A leucine flanked by prolines marks this site on the class B tetracycline repressor from transposon Tn10. It sits on a loop beside several helices, and the design set against them is a 63-residue helical minibinder.

Target: MQPAVPPRRAKLGRPARITQEMIAARAQAIVDAEGVQHLSMRRLSRELETTPMALYHYVRDRDALLLMLLATKTESTPLPHFPAEPRDYLLAAAVHLHHLLDGCPWLPEILGSQELVGVVTLPAVEHLLEAAIRCGLDRQEAVELYQLLWSFVAGELFINAGTRKPEQPSRRQRLLTTLPAEEYPHLAALSEQWGELIAGDHVHRGLAGIIDGVLRDRSGPSQDG

Starting design: MLSAEELPKKYEEEGKKEGYDKAYRSALKYAVKLFVEGKVTPEEAKAAFKIIRYLSRKAMASQ

Modelled complex:
């Protein structure tokens, strides 16, 4: 809560020496070192040697601060090459949507705020929908495919947020090694390889599989005769 | 705050000088700034998303 000081003859105050880049960098450092729960406007203003009031001129609240961190990531994420072939364009757009959001362990905190996430994701979603329509889907089919692709992207990001910042990084792997092989033959056989197997490039392959499955279903035998 | 008329001029000039991918990312950063500050009007949001779309298509076409 900022103090209520009436600006009767207020003029533009002295420029703050801080920048959005400095704010984002310092906030990212706090999140990386201590976790997102230790990020607050008060702490950030203290570490930037400024007042909370000055900071509020750049960032409205904590959710906006998290969006700023996401924007820093998207600023450093160039547009991919979008191939002319519609199916490849669609896959590139879906992969790009994942890249825009990847590497944000705090992402689950703002996924529920569709307004905030939308600012950075909707341009990529427009490419995705355009590519789907170029593949021959109508608008309803394109939205349905988008929902499948988004569910995969969001789920992968949510799951990896926990994995990337594990308090006990091999808890699941440790559990797998305790399984009696006679009762759990498949999991026990995979226990030593589990981490390596799930670390493969499943995102690109998963998105491709969803796309190809949906497109193949649309080419069914509705007009053979 | 840039108007619906000022945004296209600014970012077209940046696209020609620095490349349309860079201009696209700059325009995205501007849109985030509007939403982060909490001062965006519907008109400003529409203008920002319009130029963002234009820039992304120009960047795509330049590849």
């Amino acid at each position: 809560m900022q103090p209520a000081v009436p600006p009767r003859r207020a003029k533009l105050g002295r420029p703050a020496r801080i920048t959005q880049e400095m704010i984002a960098a310092r906030a990212q450092a706090i999140v990386d070192a201590e976790g997102v729960q230790h990020l607050s406007m008060r702490r950030l203003s203290r570490e930037l040697e400024t007042t909370p009031m000055a900071l509020y001129h750049y960032v409205r609240d904590r959710d906006a601060l998290l969006l700023m961190l996401l924007a820093t990531k998207t600023e450093s994420t160039p547009l991919p090459h979008f191939p002319a072939e519609p199916r490849d364009y669609l896959l590139a757009a879906a992969v790009h949507l994942h890249h825009l959001l990847d590497g944000c362990p705090w992402l689950p905190e703002i996924l529920g705020s569709q307004e905030l996430v939308g600012v950075v994701t909707l341009p990529a979603v427009e490419h995705l929908l355009e590519a789907a329509i170029r593949c021959g889907l109508d608008r309803q089919e394109a939205v349905e495919l988008y929902q499948l692709l988004w569910s995969f992207v969001a789920g992968e990001l949510f799951i990896n947020a926990g994995t990337r910042k594990p308090e006990q990084p091999s808890r699941r792997q440790r559990l797998l090694t305790t399984l009696p092989a006679e009762e759990y033959p498949h999991l026990a056989a995979l226990s030593e390889q589990w981490g390596e197997l799930i670390a493969g490039d499943h995102v690109h392959r998963g998105l491709a599989g969803i796309i190809d499955g949906v497109l193949r279903d649309r080419s069914g035998p509705s007009q053979d005769g | 705050m840039l108007s619906a008329e000022e945004l296209p001029k600014k970012y077209e000039e940046e696209g020609k000088k620095e490349g349309y991918d860079k201009a696209y990312r700059s325009a995205l950063k501007y849109a985030v700034k509007l939403f982060v500050e909490g001062k965006v009007t519907p008109e400003e949001a529409k203008a920002a998303f319009k130029i963002i779309r234009y820039l992304s298509r120009k960047a795509m076409a330049s590849q």

Every structure here is computed, as is every verdict on whether binding rises, falls or holds; nothing is measured. Each mutant is compared with the template, the best design so far.

Initially, the binder's second helix runs from the target's Leu79 and Glu75 to a nonpolar patch around Leu67. Its third helix faces the target's Pro123, His127 and Glu130, and its tail reaches Phe82.

With Phe49Tyr + Ala59Gly, the binder is predicted to grip the target far worse. In the third helix, the new tyrosine keeps the target's Val119 but trades Pro123 for Leu122, while position 59 only grazes Leu79 either way. A hydroxyl may suit this nonpolar surface poorly, and glycine may loosen the helix; either could be responsible.

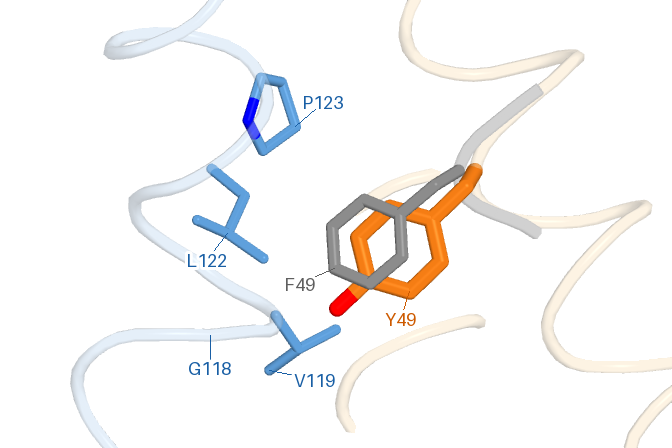
Phe49Tyr near the target's Val119, Leu122 and Pro123, with the old side chain gray, the new one orange and target residues blue. Here and below, any dashes link polar atoms that lie close in one sampled model; the text counts only contacts that most of the models share.

With Tyr24Lys in place, the binder plausibly binds far worse, according to the model. The second-helix tyrosine rests against the target's Leu79 and Pro123, whereas the mutant has no reliable docked position. This edit stands alone, suggesting that a flexible, charged chain cannot replace the ring's broad nonpolar face.

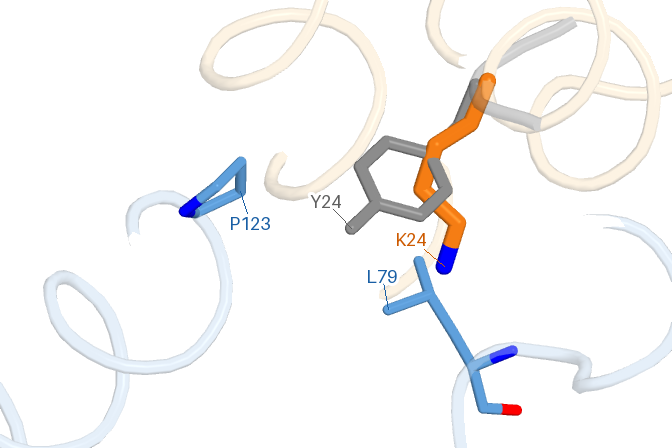
Tyr24Lys laid onto the template's pose, beside the target's Leu79 and Pro123.

Predicted engagement of the target by the Arg57Leu + Gln63Ile mutant wanes sharply. Leucine gives up the third-helix arginine's salt bridge to the target's Glu130, and the binder's Arg53 loses that partner too. In the tail, isoleucine still touches the target's His81 but cannot reproduce glutamine's hydrogen bonds to the Pro80 and Phe82 backbone. Both losses may contribute.

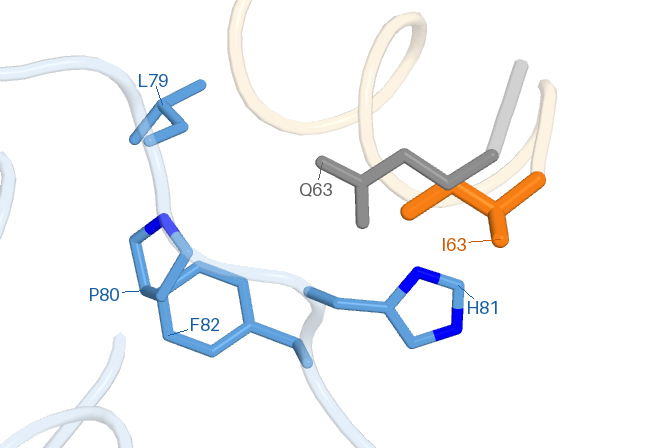
Gln63Ile beside the target's Pro80, His81 and Phe82.

For Lys33Leu, the predicted outcome is a gain of affinity. The second-helix lysine only brushes the target's Gln20, and leucine brushes Gln20 and Met68. Elsewhere, the binder's Val32 picks up Val119, while its Arg57 loses the bridge to Glu130. A nonpolar residue may sit more comfortably near methionine, but such faint contacts explain little. This mutant becomes the template.

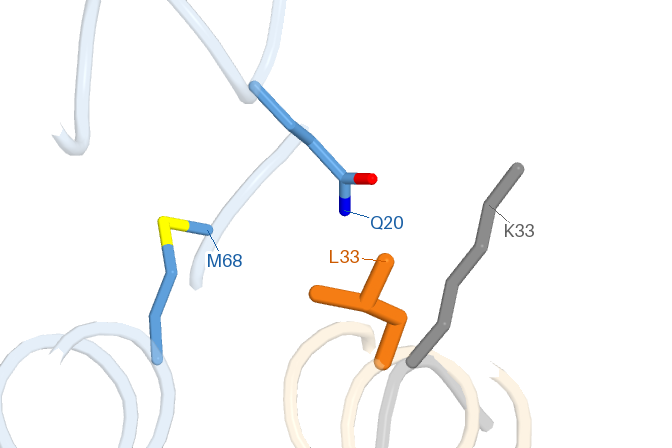
Lys33Leu near the target's Gln20 and Met68.

With Val36Tyr + Glu37Ser, the modelled grip is worse. Valine, late in the second helix, nestles against the target's Ala64, Leu67 and Met68. Tyrosine adds a hydrogen bond to the Tyr58 backbone but loses Leu67, perhaps because it is too long to sit as closely. Serine gives up glutamate's faint contacts with the target's Gln20 and Arg60. The template stays.

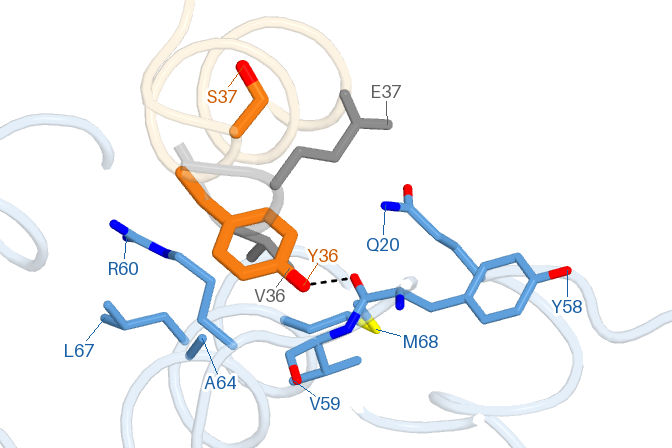
Val36Tyr + Glu37Ser near the target's Tyr58, Arg60, Ala64, Leu67 and Met68.

The model suggests that Phe35Leu + Ser56Phe binds worse. Position 35, in the second helix, keeps the target's Val119 with a smaller side chain. In the third helix, phenylalanine lies against Leu79 and His127 but forfeits serine's hydrogen bond to that histidine. The added bulk may not repay the lost bond, though the leucine could also be costly. Neither edit is kept.

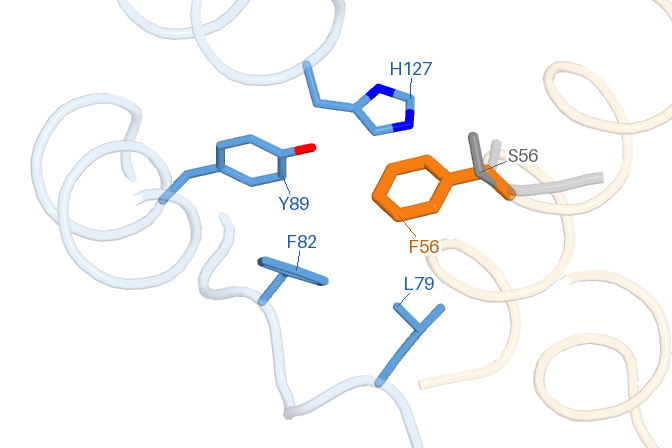
Ser56Phe among the target's Leu79, Phe82, Tyr89 and His127.

Engagement by the Glu37Thr + Met60Ile mutant is predicted to intensify. Isoleucine, late in the third helix, retains methionine's contacts with the target's Phe82 and Tyr89 and adds His127; a branched nonpolar chain plausibly suits these rings. Threonine skims the target's Gln20 and His57 through Arg60, a wider stretch than glutamate reaches. The binder's Leu33 backbone also gains a hydrogen bond to Gln20, and its Arg53 bonds to Glu126 and His127. The credit cannot be divided, and both edits join the template.

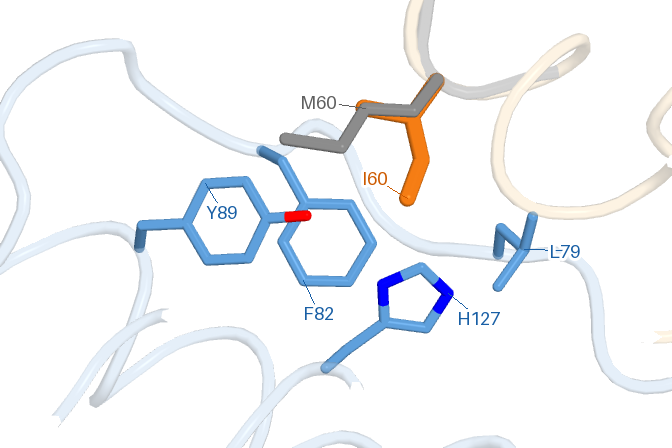
Met60Ile beside the target's Phe82, Tyr89 and His127.

For the reversion Leu33Lys, predicted affinity is about the same. Lysine keeps the backbone hydrogen bond to the target's Gln20 and exchanges contact with Met68 for a salt bridge to Glu21. The two may offset each other, so leucine's earlier advantage seems to depend on its surroundings. The template retains leucine.

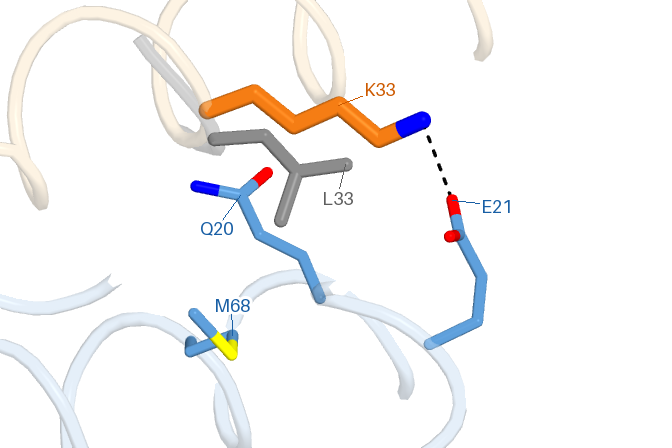
Leu33Lys near the target's Gln20, Glu21 and Met68.

With Arg25Phe + Lys39Pro, the binder is expected to grip far worse. The second-helix arginine hydrogen bonds to the target's Glu75 backbone and lies along Thr77 and Pro78, while the loop lysine only grazes His57. The mutant yields no trustworthy pose. Phenylalanine cannot supply that bond and proline may distort the loop, but either explanation is conjecture.

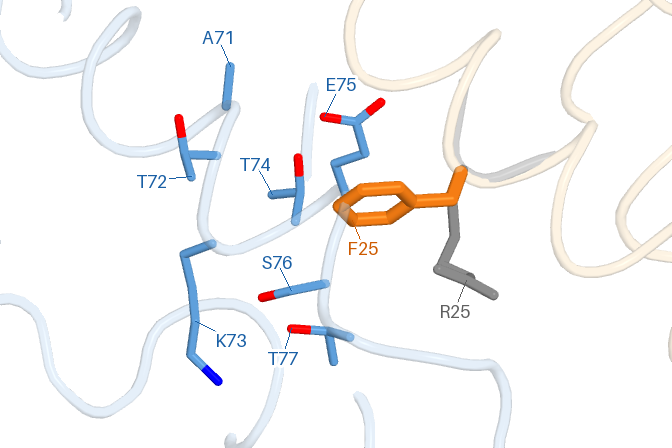
Arg25Phe laid onto the template's pose, near the target's Thr74, Glu75 and Thr77.

Tyr24Val + Gln63Trp likewise binds far worse in the prediction, and its placement on the target is uncertain. These edits replace the ring against the target's Leu79 and the amide that bonds to the Pro80 and Phe82 backbone. Valine is nonpolar but may be too short, and tryptophan may be too bulky for the loop edge.

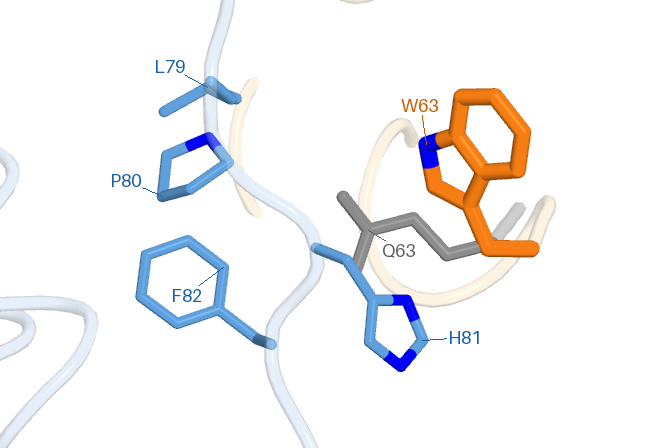
Gln63Trp laid onto the template's pose, beside the target's Pro80, His81 and Phe82.

Computed engagement by the Val32Phe + Val36Glu mutant falls steeply. In the second helix, phenylalanine keeps the target's Leu67 and Ala71 and adds Met68 and Val120. Glutamate forms a salt bridge with the target's Arg60, but loses valine's backbone hydrogen bond to it and the packing against Ala64, Leu67 and Met68. A charge probably suits this patch poorly, and the larger ring may also shift the helix.

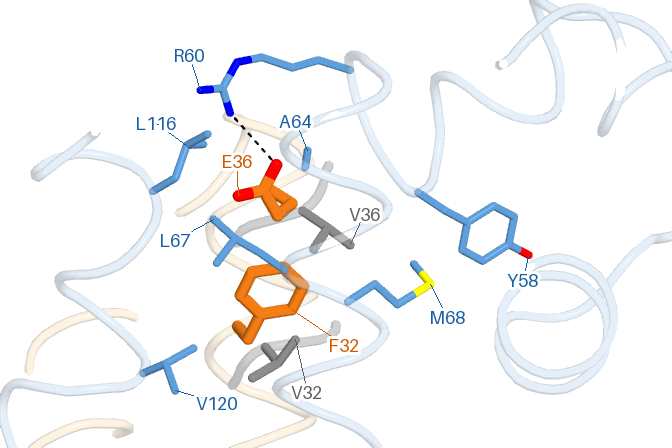
Val32Phe + Val36Glu near the target's Arg60, Ala64, Leu67, Met68 and Val120.

For Tyr24Glu + Leu28His, the prediction is a large loss of affinity. Glutamate leaves the target's Leu79 and scarcely reaches Pro123. One helical turn along, histidine turns leucine's faint contacts into packing on Val120 and Pro123 and hydrogen bonds to the Val119 and Val120 backbone. Removing the tyrosine is the likelier cost, given the lysine result, though histidine is not tested alone. The template stays.

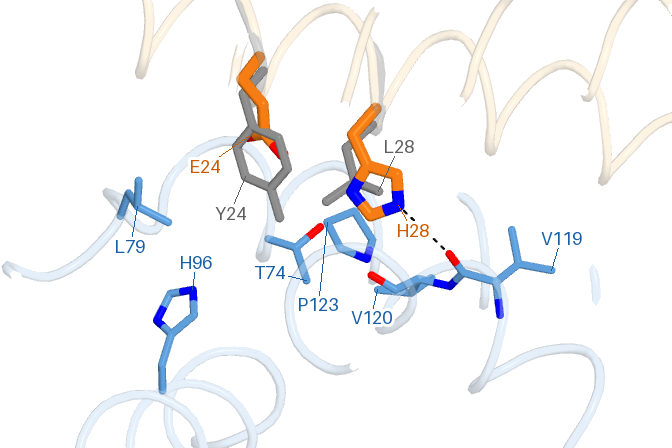
Leu28His + Tyr24Glu near the target's Leu79, Val119, Val120 and Pro123.

With Leu7Ile + Ser56Gln, the binder is predicted to grip better. Position 7, in the first helix, has no lasting target contact before or after. Glutamine gives up serine's hydrogen bond to the target's His127 but stays against that ring, and reaches Pro123 to pack and bond with its backbone. Unlike phenylalanine, it combines reach with a replacement hydrogen bond. That is the likelier source of the gain, although an internal effect of isoleucine remains possible. Both edits enter the template.

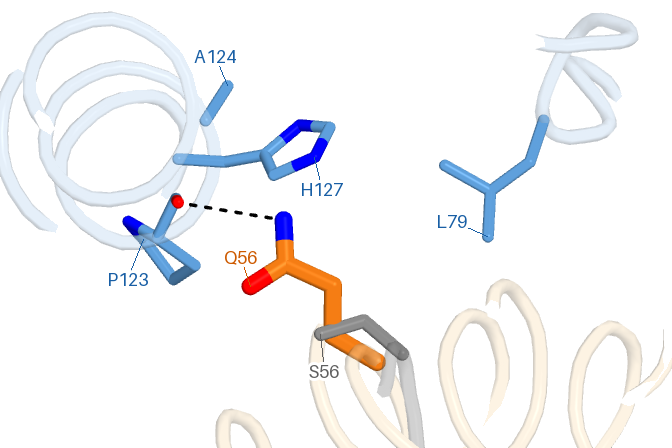
Ser56Gln beside the target's Pro123 and His127.

The model has Gly38Pro + Gln63Gly binding worse. In the binder's loop, proline settles against the target's His57 and Arg60, where glycine barely reaches Arg60. In the tail, the new glycine loses the hydrogen bonds to Pro80 and Phe82 and only brushes His81. That loss may outweigh the added packing, or proline may strain the turn. Neither edit is kept.

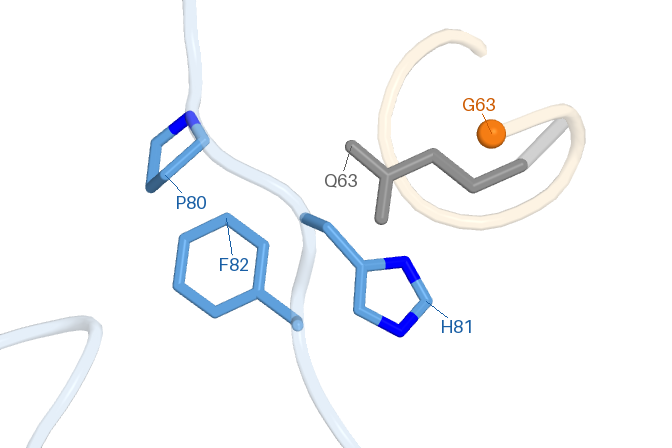
Gln63Gly near the target's Pro80, His81 and Phe82.

Predicted engagement by the Arg25Val + Leu33Arg mutant weakens. Valine still touches the target's Glu75 but loses the hydrogen bond to its backbone and the contact with Pro78. The binder's Asp21 also lets go of Pro78 and Leu79. Arginine at 33 bonds to Gln20 but leaves Met68. Since lysine is tolerated there in an earlier template, the shortened residue 25 is the stronger suspect.

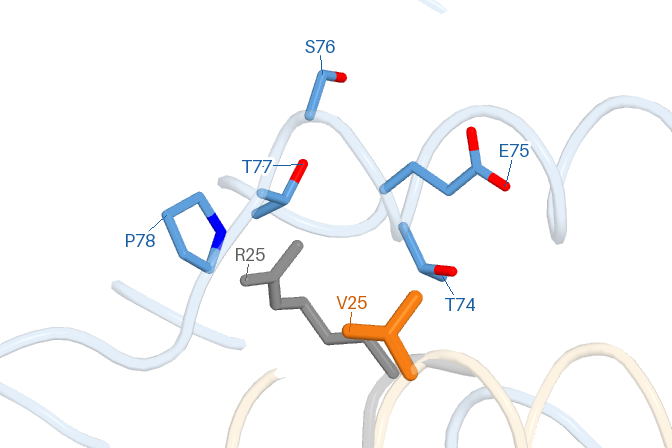
Arg25Val beside the target's Glu75, Thr77 and Pro78.

The best design carries Leu7Ile + Lys33Leu + Glu37Thr + Ser56Gln + Met60Ile. It is predicted to bind far better than the starting design, with a confidently modelled interface.

Final design: MLSAEEIPKKYEEEGKKEGYDKAYRSALKYAVLLFVTGKVTPEEAKAAFKIIRYLQRKAIASQ

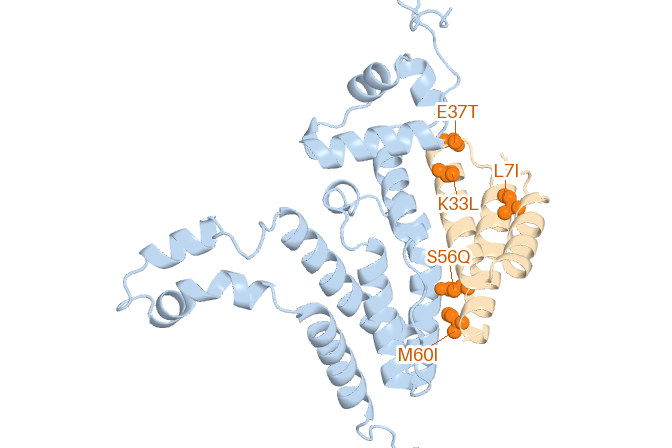
The final complex, with the target pale blue, the binder pale orange and side chains that differ from the start shown as orange spheres.

The predictions favor a binder that covers this target's nonpolar patches and hydrogen bonds to its exposed backbone. The clearest preference is for the binder's Tyr24 against the target's Leu79. On the same helix, keep Asp21 and Arg25 for the Leu79 and Glu75 backbone, and Lys29 for the Glu75 charge. Compact valines at 32 and 36 suit the patch around Leu67, phenylalanines at 35 and 49 cover Val119, and position 33 accepts leucine or lysine.

Further along the binder, the predictions favor Arg53 opposite the target's Glu130, a long polar Gln56 at Pro123 and His127, a nonpolar Ile60 against Phe82, and Gln63 for the Pro80 and Phe82 backbone. Most of these preferences rest on paired edits or modelled contacts alone. They argue against charged or small residues at 24, charge or bulk at 36, and removing the hydrogen-bonding side chains at 25 and 63, even when a mutant gains contacts elsewhere.